# Editing a minibinder against ScpB

The target was the SMC-Scp complex subunit ScpB from Candidatus Falkowbacteria, possibly a single domain of it: MSQLSSQLEALLLVANKPVSLKELSAAAGVKTAEAEAVLKEMAADYESSERGFRLVAAASNYQLVSAGEHSGLVKDFLKSEVSGELSQPSLEALTIIAYRGPVSKAELERIRGVNCSLIIRNLLLRGLIEEIFDKQKNENYYQVTLDFVRFLGLGSVNELPDYERLHQPEALDVLLAEEEKSC

The starting design was a 71-residue minibinder: SIEGLTKEQKKKLGPLKLAQAAIKIFKGEKLKKYYKSVGDEESLKKTEKELEKYRKEFEKWKKFVEELEKE

In silico complex, binder last:
């Protein structure tokens, strides 16, 4: 694996979407012909080595995708994650973070009255929330991801219904006292 | 049913049901992206149909919350 192939792989991995040859070559600081040659070698290597992913190209755009022979496994994994319901405590936490975010772990735990470490980790792993570091307070805060907001067709999180009321301190505190009874 | 709930109980229920529908949309969009990337047209169409259902559910609960907000 050359230095250039390693760099291109990292860029493709972090981009998580098709990236043009021009963008890849510019980011790696090489000519497009050189980047293209390496990308073709990478695509061949991934296939011959039977890696779990492949490099595909269309109209000079490149993307890493899962290997097609594992599509059944990937479908089952994604369906399990997609079909798996959040626990009631996790749903409550997500609701609080959506309406009150950015919120610290300490504030979330104060509102919920319980430790939220596992809930936060689960929501992070699902891509529902993201962590923001506040350098001034030296503290992490949590909010819903841009993807979460965009997938709902919203321009921002403040377009959620009843946002002004539920964004206020104490507005959601009562959710914790009564929600386990409704389901 | 929701008919037996007090106004305050409905105000708590609405945001949670909305979040539940939102999660279904979020998960469905991730599946859609995957099926599109691998060219699985059959699964893509099925997923798109399910997403239409989840978006209607989301709109239902959005209106529910909005109408309670006006009261």
């Amino acid at each position: 694996m050359s230095q250039l192939s390693s760099q291109l792989e990292a860029l493709l991995l972090v981009a998580n979407k098709p990236v043009s040859l021009k963008e890849l070559s510019a980011a790696a600081g090489v000519k497009t012909a050189e980047a293209e040659a390496v990308l073709k070698e990478m695509a061949a290597d991934y296939e011959s080595s039977e890696r779990g992913f492949r490099l595909v190209a269309a109209a000079s755009n490149y993307q890493l995708v899962s290997a097609g022979e594992h599509s059944g496994l990937v479908k089952d994994f994604l369906k399990s994650e997609v079909s798996g319901e959040l626990s009631q405590p996790s749903l409550e936490a997500l609701t609080i973070i959506a309406y009150r975010g950015p919120v610290s772990k300490a504030e979330l735990e104060r509102i919920r009255g319980v430790n939220c470490s596992l809930i936060i980790r689960n929501l992070l792993l699902r891509g529902l929330i993201e962590e923001i570091f506040d350098k001034q307070k030296n503290e992490n805060y949590y909010q819903v991801t841009l993807d979460f907001v965009r997938f709902l067709g919203l321009g921002s999180v403040n377009e959620l219904p009843d946002y002004e009321r539920l964004h206020q301190p104490e507005a959601l505190d009562v959710l914790l006292a009564e929600e386990e009874k409704s389901c | 049913s929701i008919e037996g709930l007090t106004k305050e109980q409905k105000k708590k229920l609405g945001p949670l049901k909305l979040a539940q529908a939102a999660i279904k949309i979020f998960k469905g969009e991730k599946l859609k992206k995957y099926y599109k990337s691998v060219g699985d047209e059959e699964s893509l169409k099925k997923t798109e149909k399910e997403l239409e259902k989840y978006r209607k559910e989301f709109e239902k609960w959005k209106k529910f919350v909005e109408e309670l907000e006006k009261e």

The binder's first helix lay along a largely nonpolar target surface that included Leu91, Leu128, Phe148, Phe151 and Leu152, bordered by charged residues such as Glu81, Glu92 and Asp162. Its second helix added contacts around the target's Leu152 and Pro161. All structures and outcomes here were computed, and none was confirmed by experiment. Each variant was built on the current lead and compared with it.

## The target's aromatic patch

Phe26Pro, in the binder's first helix, ranked far worse. Phe26 had rested against the target's Gly127, Leu128, Asp147, Phe148 and Phe151, and with proline the complex could not be modelled reliably. Proline removes both the ring and a backbone hydrogen-bond donor, so it probably harmed packing and helix together.

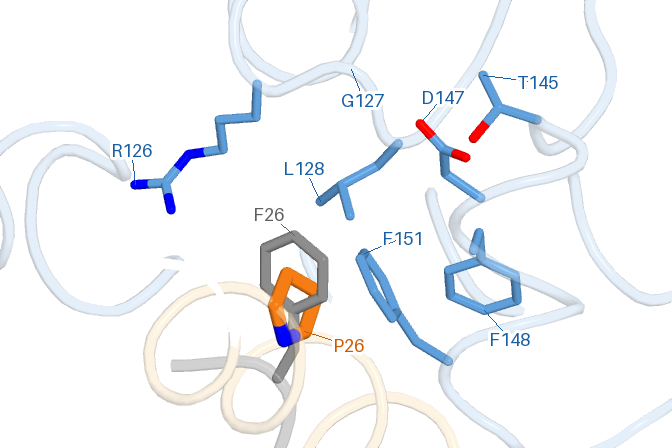
Phe26Pro near the target's Leu128, Phe148 and Phe151, with the old side chain gray, the new one orange and target residues blue. Throughout, dashed lines are the polar contacts of just the one model drawn; a bond that most other predictions lack is treated as absent in the text.

Phe26Met lowered predicted affinity. Methionine kept most of the ring's partners but lost the target's Gly127, while binder Ile25 and Lys27 lost contact with the target's Leu152 and Glu81, respectively. A flexible chain seemed to fill this site less well than a flat aromatic ring.

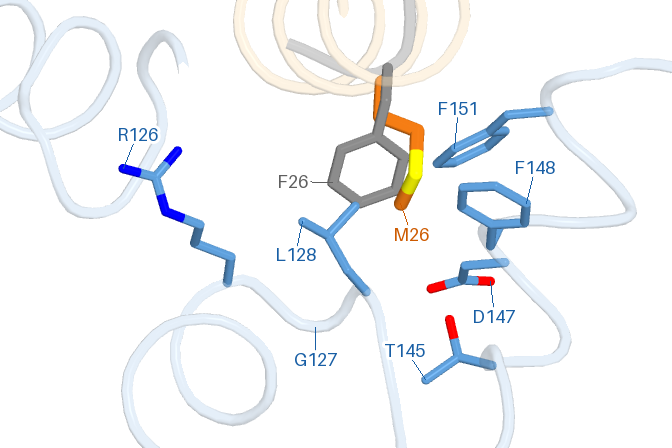
Phe26Met among the target's Gly127, Leu128, Phe148 and Phe151.

Glu29Lys, about a turn further along, ranked much worse. Glu29 had leaned on the target's Phe151, and the variant gave no trustworthy binding arrangement. The charge reversal may have mattered, but that packing contact did not explain the result.

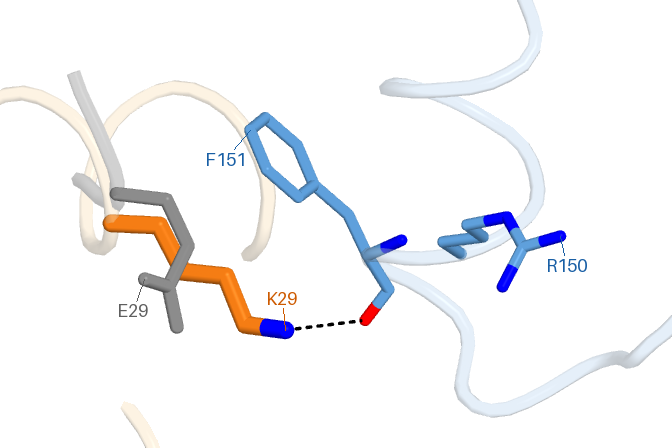
Glu29Lys beside the target's Arg150 and Phe151.

## Along the first helix

With Lys12Ser, the modelled interaction got weaker. Serine still touched the target's Leu175 but lost the lysine's salt bridge to Glu178, suggesting that a long, positive side chain suited this acidic stretch.

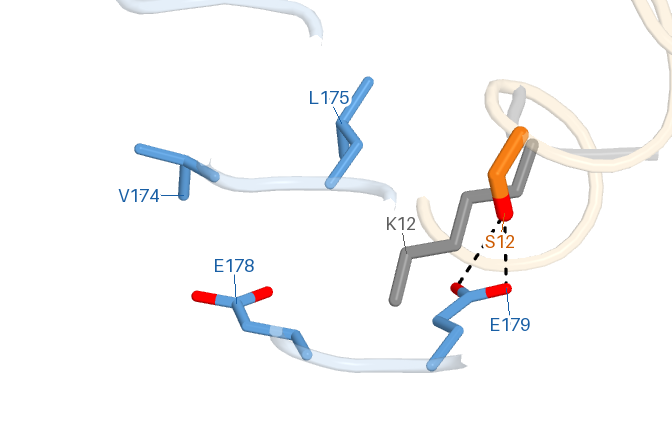
Lys12Ser near the target's Leu175, Glu178 and Glu179.

Leu16Arg and Glu69Tyr together were predicted to bind far more weakly. Leu16, in the first helix, had packed against the target's Leu91, Glu92 and Thr95, whereas arginine touched Ala177 instead. In the second helix, Tyr69 stayed against the target's Asp162 and added Arg165. Lost leucine packing was a plausible cause, although the edits were not separated.

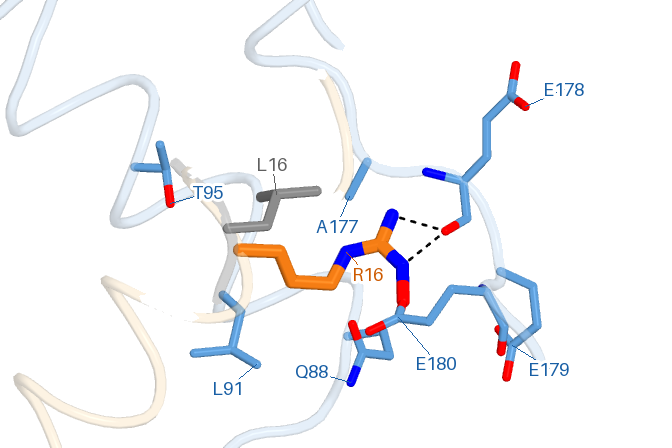
Leu16Arg with the target's Gln88, Leu91, Thr95 and Ala177.

Ile23Val raised predicted affinity and became the current lead. The binder residue kept its contact with the target's Leu86 and exchanged Leu94 for Leu128. Valine is branched and nonpolar like isoleucine but one carbon smaller, which may have let it settle more comfortably among these leucines.

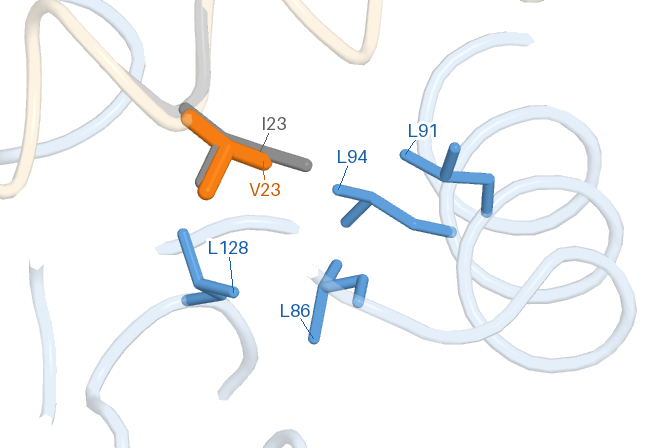
Ile23Val among the target's Leu86, Leu91, Leu94 and Leu128.

Lys11Met with Pro15His left the ranking about unchanged. Lys11 had no consistent partner, and methionine reached the target's Leu175. Histidine kept the proline's contacts with the target's Leu166 and Leu175 and added Tyr99. Binder Ile25 and Lys27 lost contacts, however, perhaps offsetting these gains.

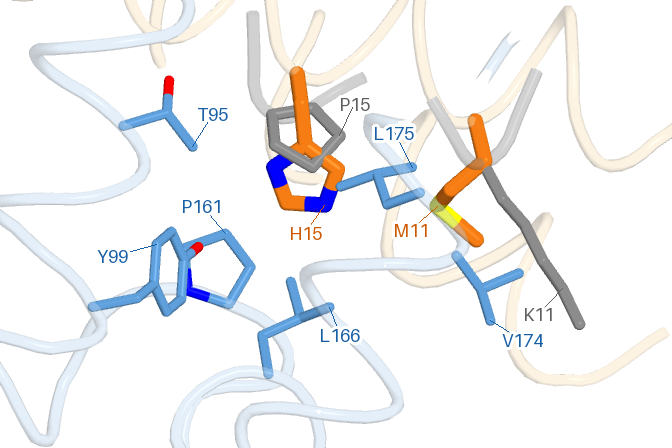
Pro15His and Lys11Met near the target's Tyr99, Leu166 and Leu175.

## Around the target's Val82 and Leu152

For Gly28Val plus Phe58Met, predicted affinity was much lower. Gly28, in the first helix, had only grazed the target's Val82, and valine found no stable partner. In the second helix, Met58 touched the target's Leu152 just as phenylalanine had. These contacts did not account for the loss, though either edit could have disturbed the binder's own packing.

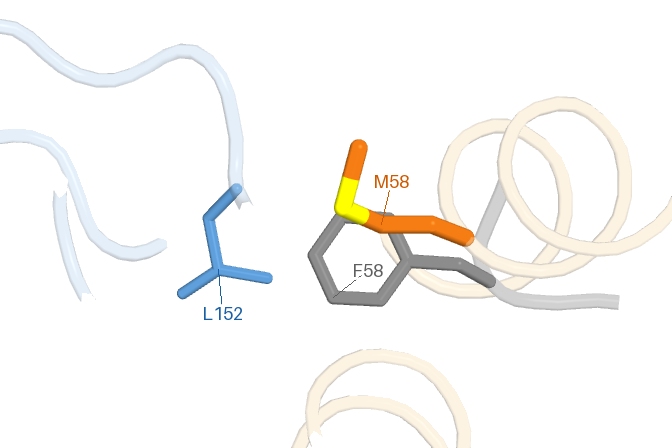
Phe58Met beside the target's Leu152.

The Lys30Val variant ranked worse. Lys30, in the first helix, had formed a salt bridge with the target's Glu81 and a hydrogen bond to the backbone of Arg126. Valine could make neither and merely brushed the target's Val82, so the site appeared to favor a long side chain with a charged tip.

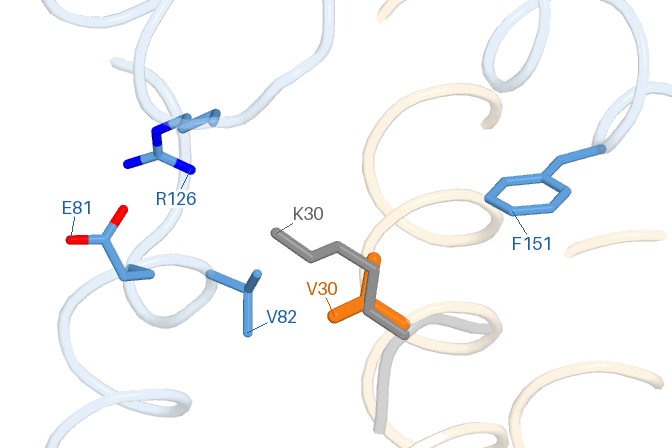
Lys30Val near the target's Glu81, Val82 and Arg126.

Lys27Gln made little difference to predicted affinity. Lysine had packed against the target's Glu81 and Val82 and hydrogen-bonded to the backbone of Glu81 and Gly84, but it also sat near the positive Arg126. Glutamine bonded to the target's Val82 backbone instead. Relief from repulsion may have balanced the lost contacts.

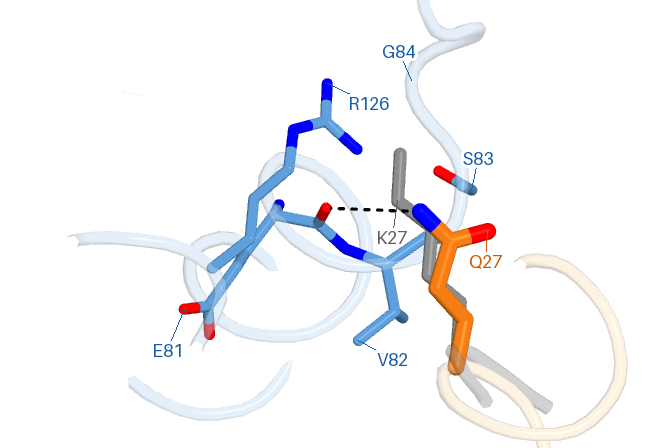
Lys27Gln with the target's Glu81, Val82, Gly84 and Arg126.

## Around the target's Asp162 and Leu166

Lys11Leu ranked about level with the current lead. The lysine had no regular target contact in this design, and leucine only skimmed the target's Arg165 and Leu175. Little seemed to be lost or gained at this edge.

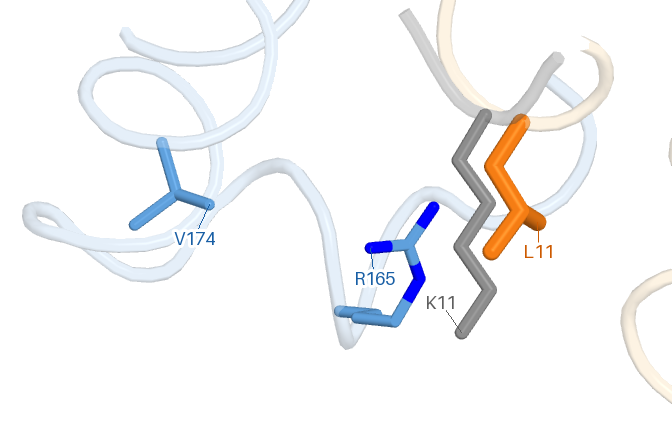
Lys11Leu near the target's Arg165 and Val174.

Combining Glu29Asp and Glu69Arg made the modelled interaction far weaker. Asp29 still touched the target's Phe151. Arg69 stayed against the target's Asp162, removing the like-charge pairing of the glutamate without forming a salt bridge. The contacts offered no clear reason for the drop, and neither edit could be singled out.

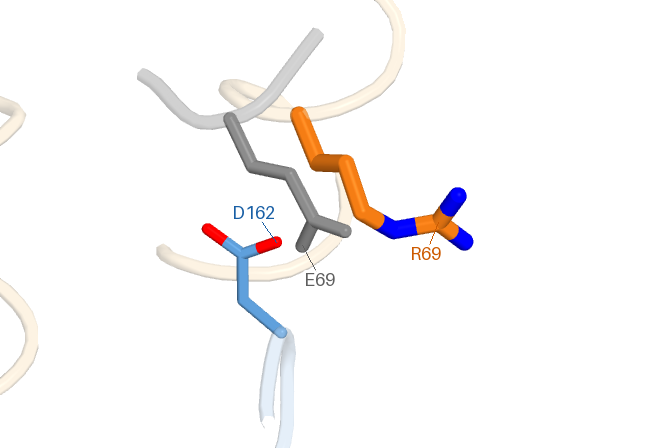
Glu69Arg beside the target's Asp162.

Pro15Leu was predicted to bind more tightly and became the current lead, carrying Val23 forward. Proline had touched the target's Leu166 and Leu175, while leucine lay against Tyr99 and Leu166. Binder Lys11 also gained a salt bridge to the target's Asp162. Histidine had reached Tyr99 too, in a variant with no net benefit, so leucine's nonpolar character probably mattered. It may also have steadied the helix.

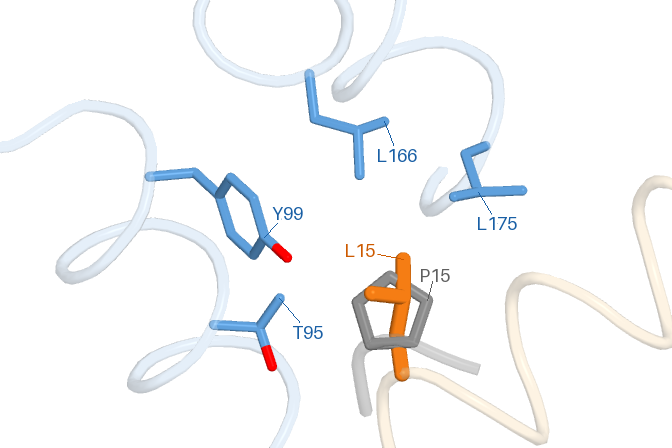
Pro15Leu among the target's Thr95, Tyr99, Leu166 and Leu175.

Lys11Leu paired with Ala19Met ranked better, and both edits joined Leu15 and Val23 in the current lead. Leu11 kept contact with the target's Leu175, giving up the salt bridge to Asp162 but also the repulsion from Arg165. Ala19, midway along the first helix, had touched only the target's Leu91, whereas methionine extended to Leu94, Thr95 and Phe148 as well. Filling that space was a likely source of the gain. However, Ala19Met was never tried alone, and the earlier neutral result for Lys11Leu came from a design where the lysine lacked these contacts.

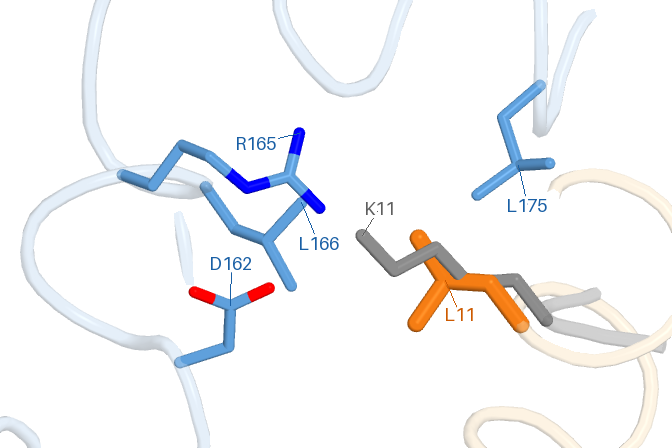
Lys11Leu near the target's Asp162, Arg165, Leu166 and Leu175.

## The surface by the target's Tyr99 and Leu91

Predicted affinity fell sharply with Leu15Asn and Leu16His. Asn15 hydrogen-bonded to the target's Tyr99 but gave up the leucine's packing on Tyr99 and Leu166. His16 retained the target's Leu91 and lost Gln88 and Glu92, and binder Lys12 lost its salt bridge to Glu92. The new hydrogen bond apparently could not make up for the lost contacts, though each edit's share was unknown.

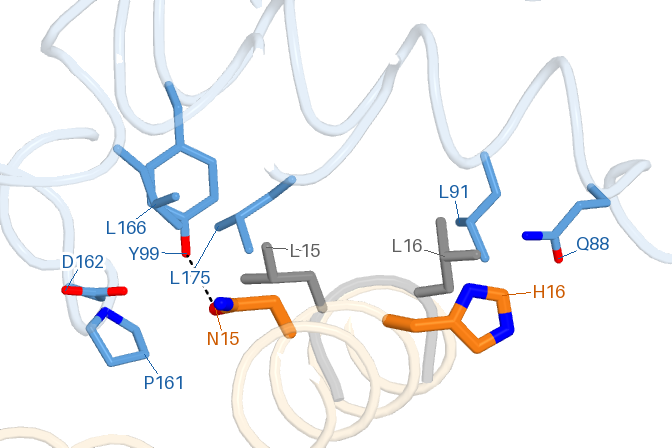
Leu15Asn and Leu16His near the target's Gln88, Leu91, Tyr99 and Leu166.

Leu15Arg together with Met19Ile ranked far worse. Arg15 kept the target's Tyr99 and Leu166 and formed a salt bridge with Asp162, but came close to the positive Arg165. Ile19 held the target's Leu91, Leu94 and Thr95 while trading Phe148 for Leu160. Binder Leu11 and Lys12 both lost the target's Leu175. Either edit could have contributed.

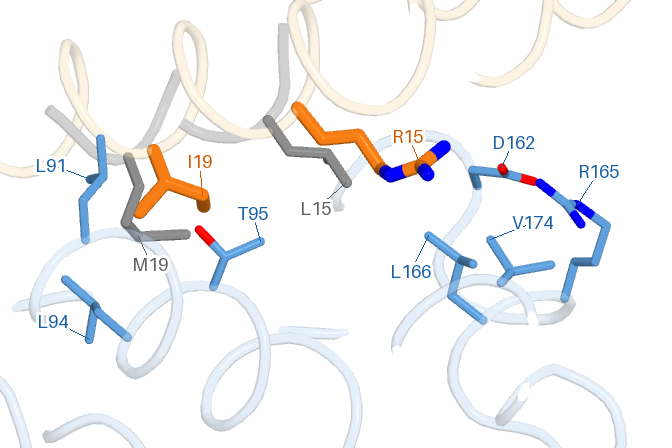
Met19Ile and Leu15Arg with the target's Leu91, Leu94, Asp162 and Arg165.

Leu15Arg by itself was predicted to bind much more weakly. Arginine again paired with the target's Asp162 near Arg165, this time keeping Leu166 but losing Tyr99. Binder Leu11 and Lys12 again lost the target's Leu175. The charged group seemed a poor fit here despite its salt bridge. Because this edit sufficed for a large drop, the effect of Met19Ile remained open.

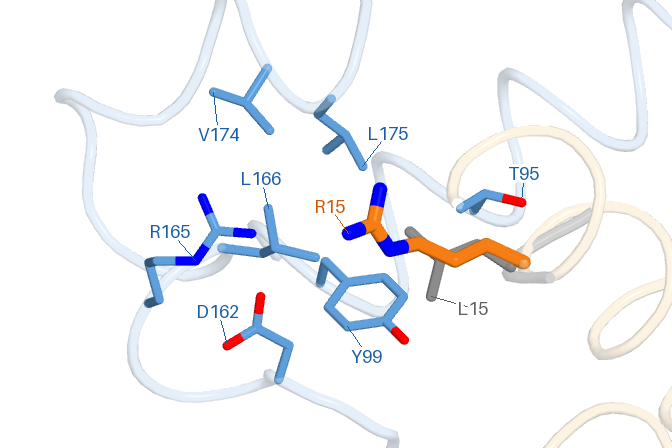
Leu15Arg near the target's Tyr99, Asp162, Arg165 and Leu166.

## The target's loop at Gly84

With Lys27Gly, the modelled interaction stayed about as strong, and the current lead was kept. Glycine lost the hydrogen bond to the target's Gly84 backbone and the repulsion from Arg126, making only faint contact with Val82 and Ser83. Binder Gln20 and Lys24 picked up the target's Glu85. Together with the glutamine result, this suggested that the side chain at 27 contributed little on balance.

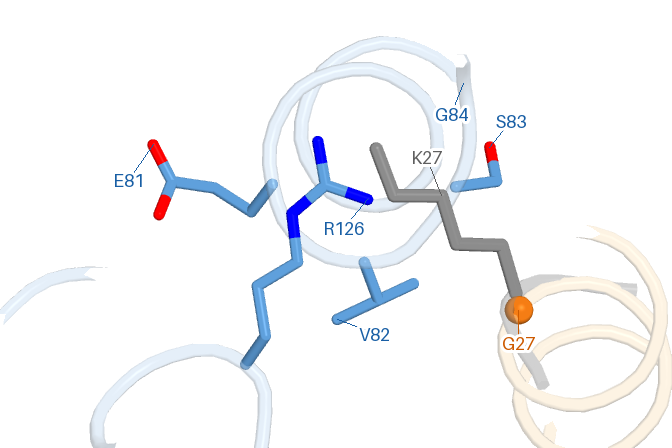
Lys27Gly near the target's Val82, Ser83, Gly84 and Arg126.

## What this target wants

The best design carried Lys11Leu, Pro15Leu, Ala19Met and Ile23Val. It ranked far better than the start, and its interface was predicted with confidence.

Its sequence was: SIEGLTKEQKLKLGLLKLMQAAVKIFKGEKLKKYYKSVGDEESLKKTEKELEKYRKEFEKWKKFVEELEKE

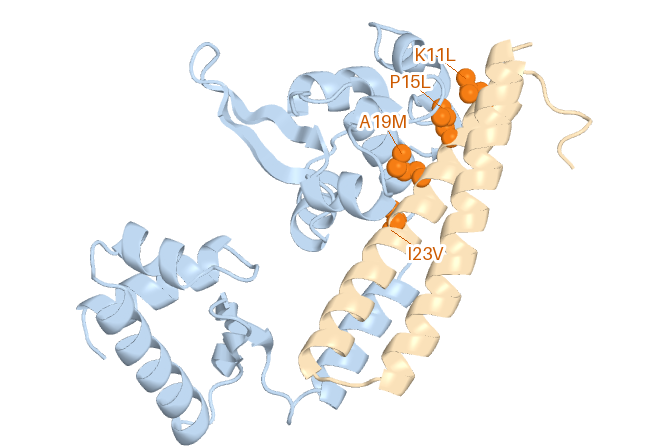
The final complex, with the target pale blue, the binder pale orange and the side chains that differ from the start as orange spheres.

The predictions favored a nonpolar stripe along the binder's first helix: leucine at 15 against the target's Tyr99 and Leu166, compact valine at 23 against Leu86 and Leu128, and an aromatic ring at 26 against Phe148 and Phe151. Leucine at 16 and a long methionine at 19, both on the target's Leu91, also looked favorable, though the evidence came from paired edits.

Flanking that stripe, the predictions favored lysines at binder positions 12 and 30, within reach of target glutamates. Positions 11 and 27 appeared more tolerant. Glu29 was best retained, and Gly28, Phe58 and Glu69 were changed only in pairs that ranked far worse.

The edits to avoid, by these predictions, were proline or methionine at 26, lysine at 29, arginine at 15, and short uncharged replacements for Lys12 or Lys30. Variants that put polar groups in place of the stripe's leucines ranked far worse even when they gained a hydrogen bond or salt bridge.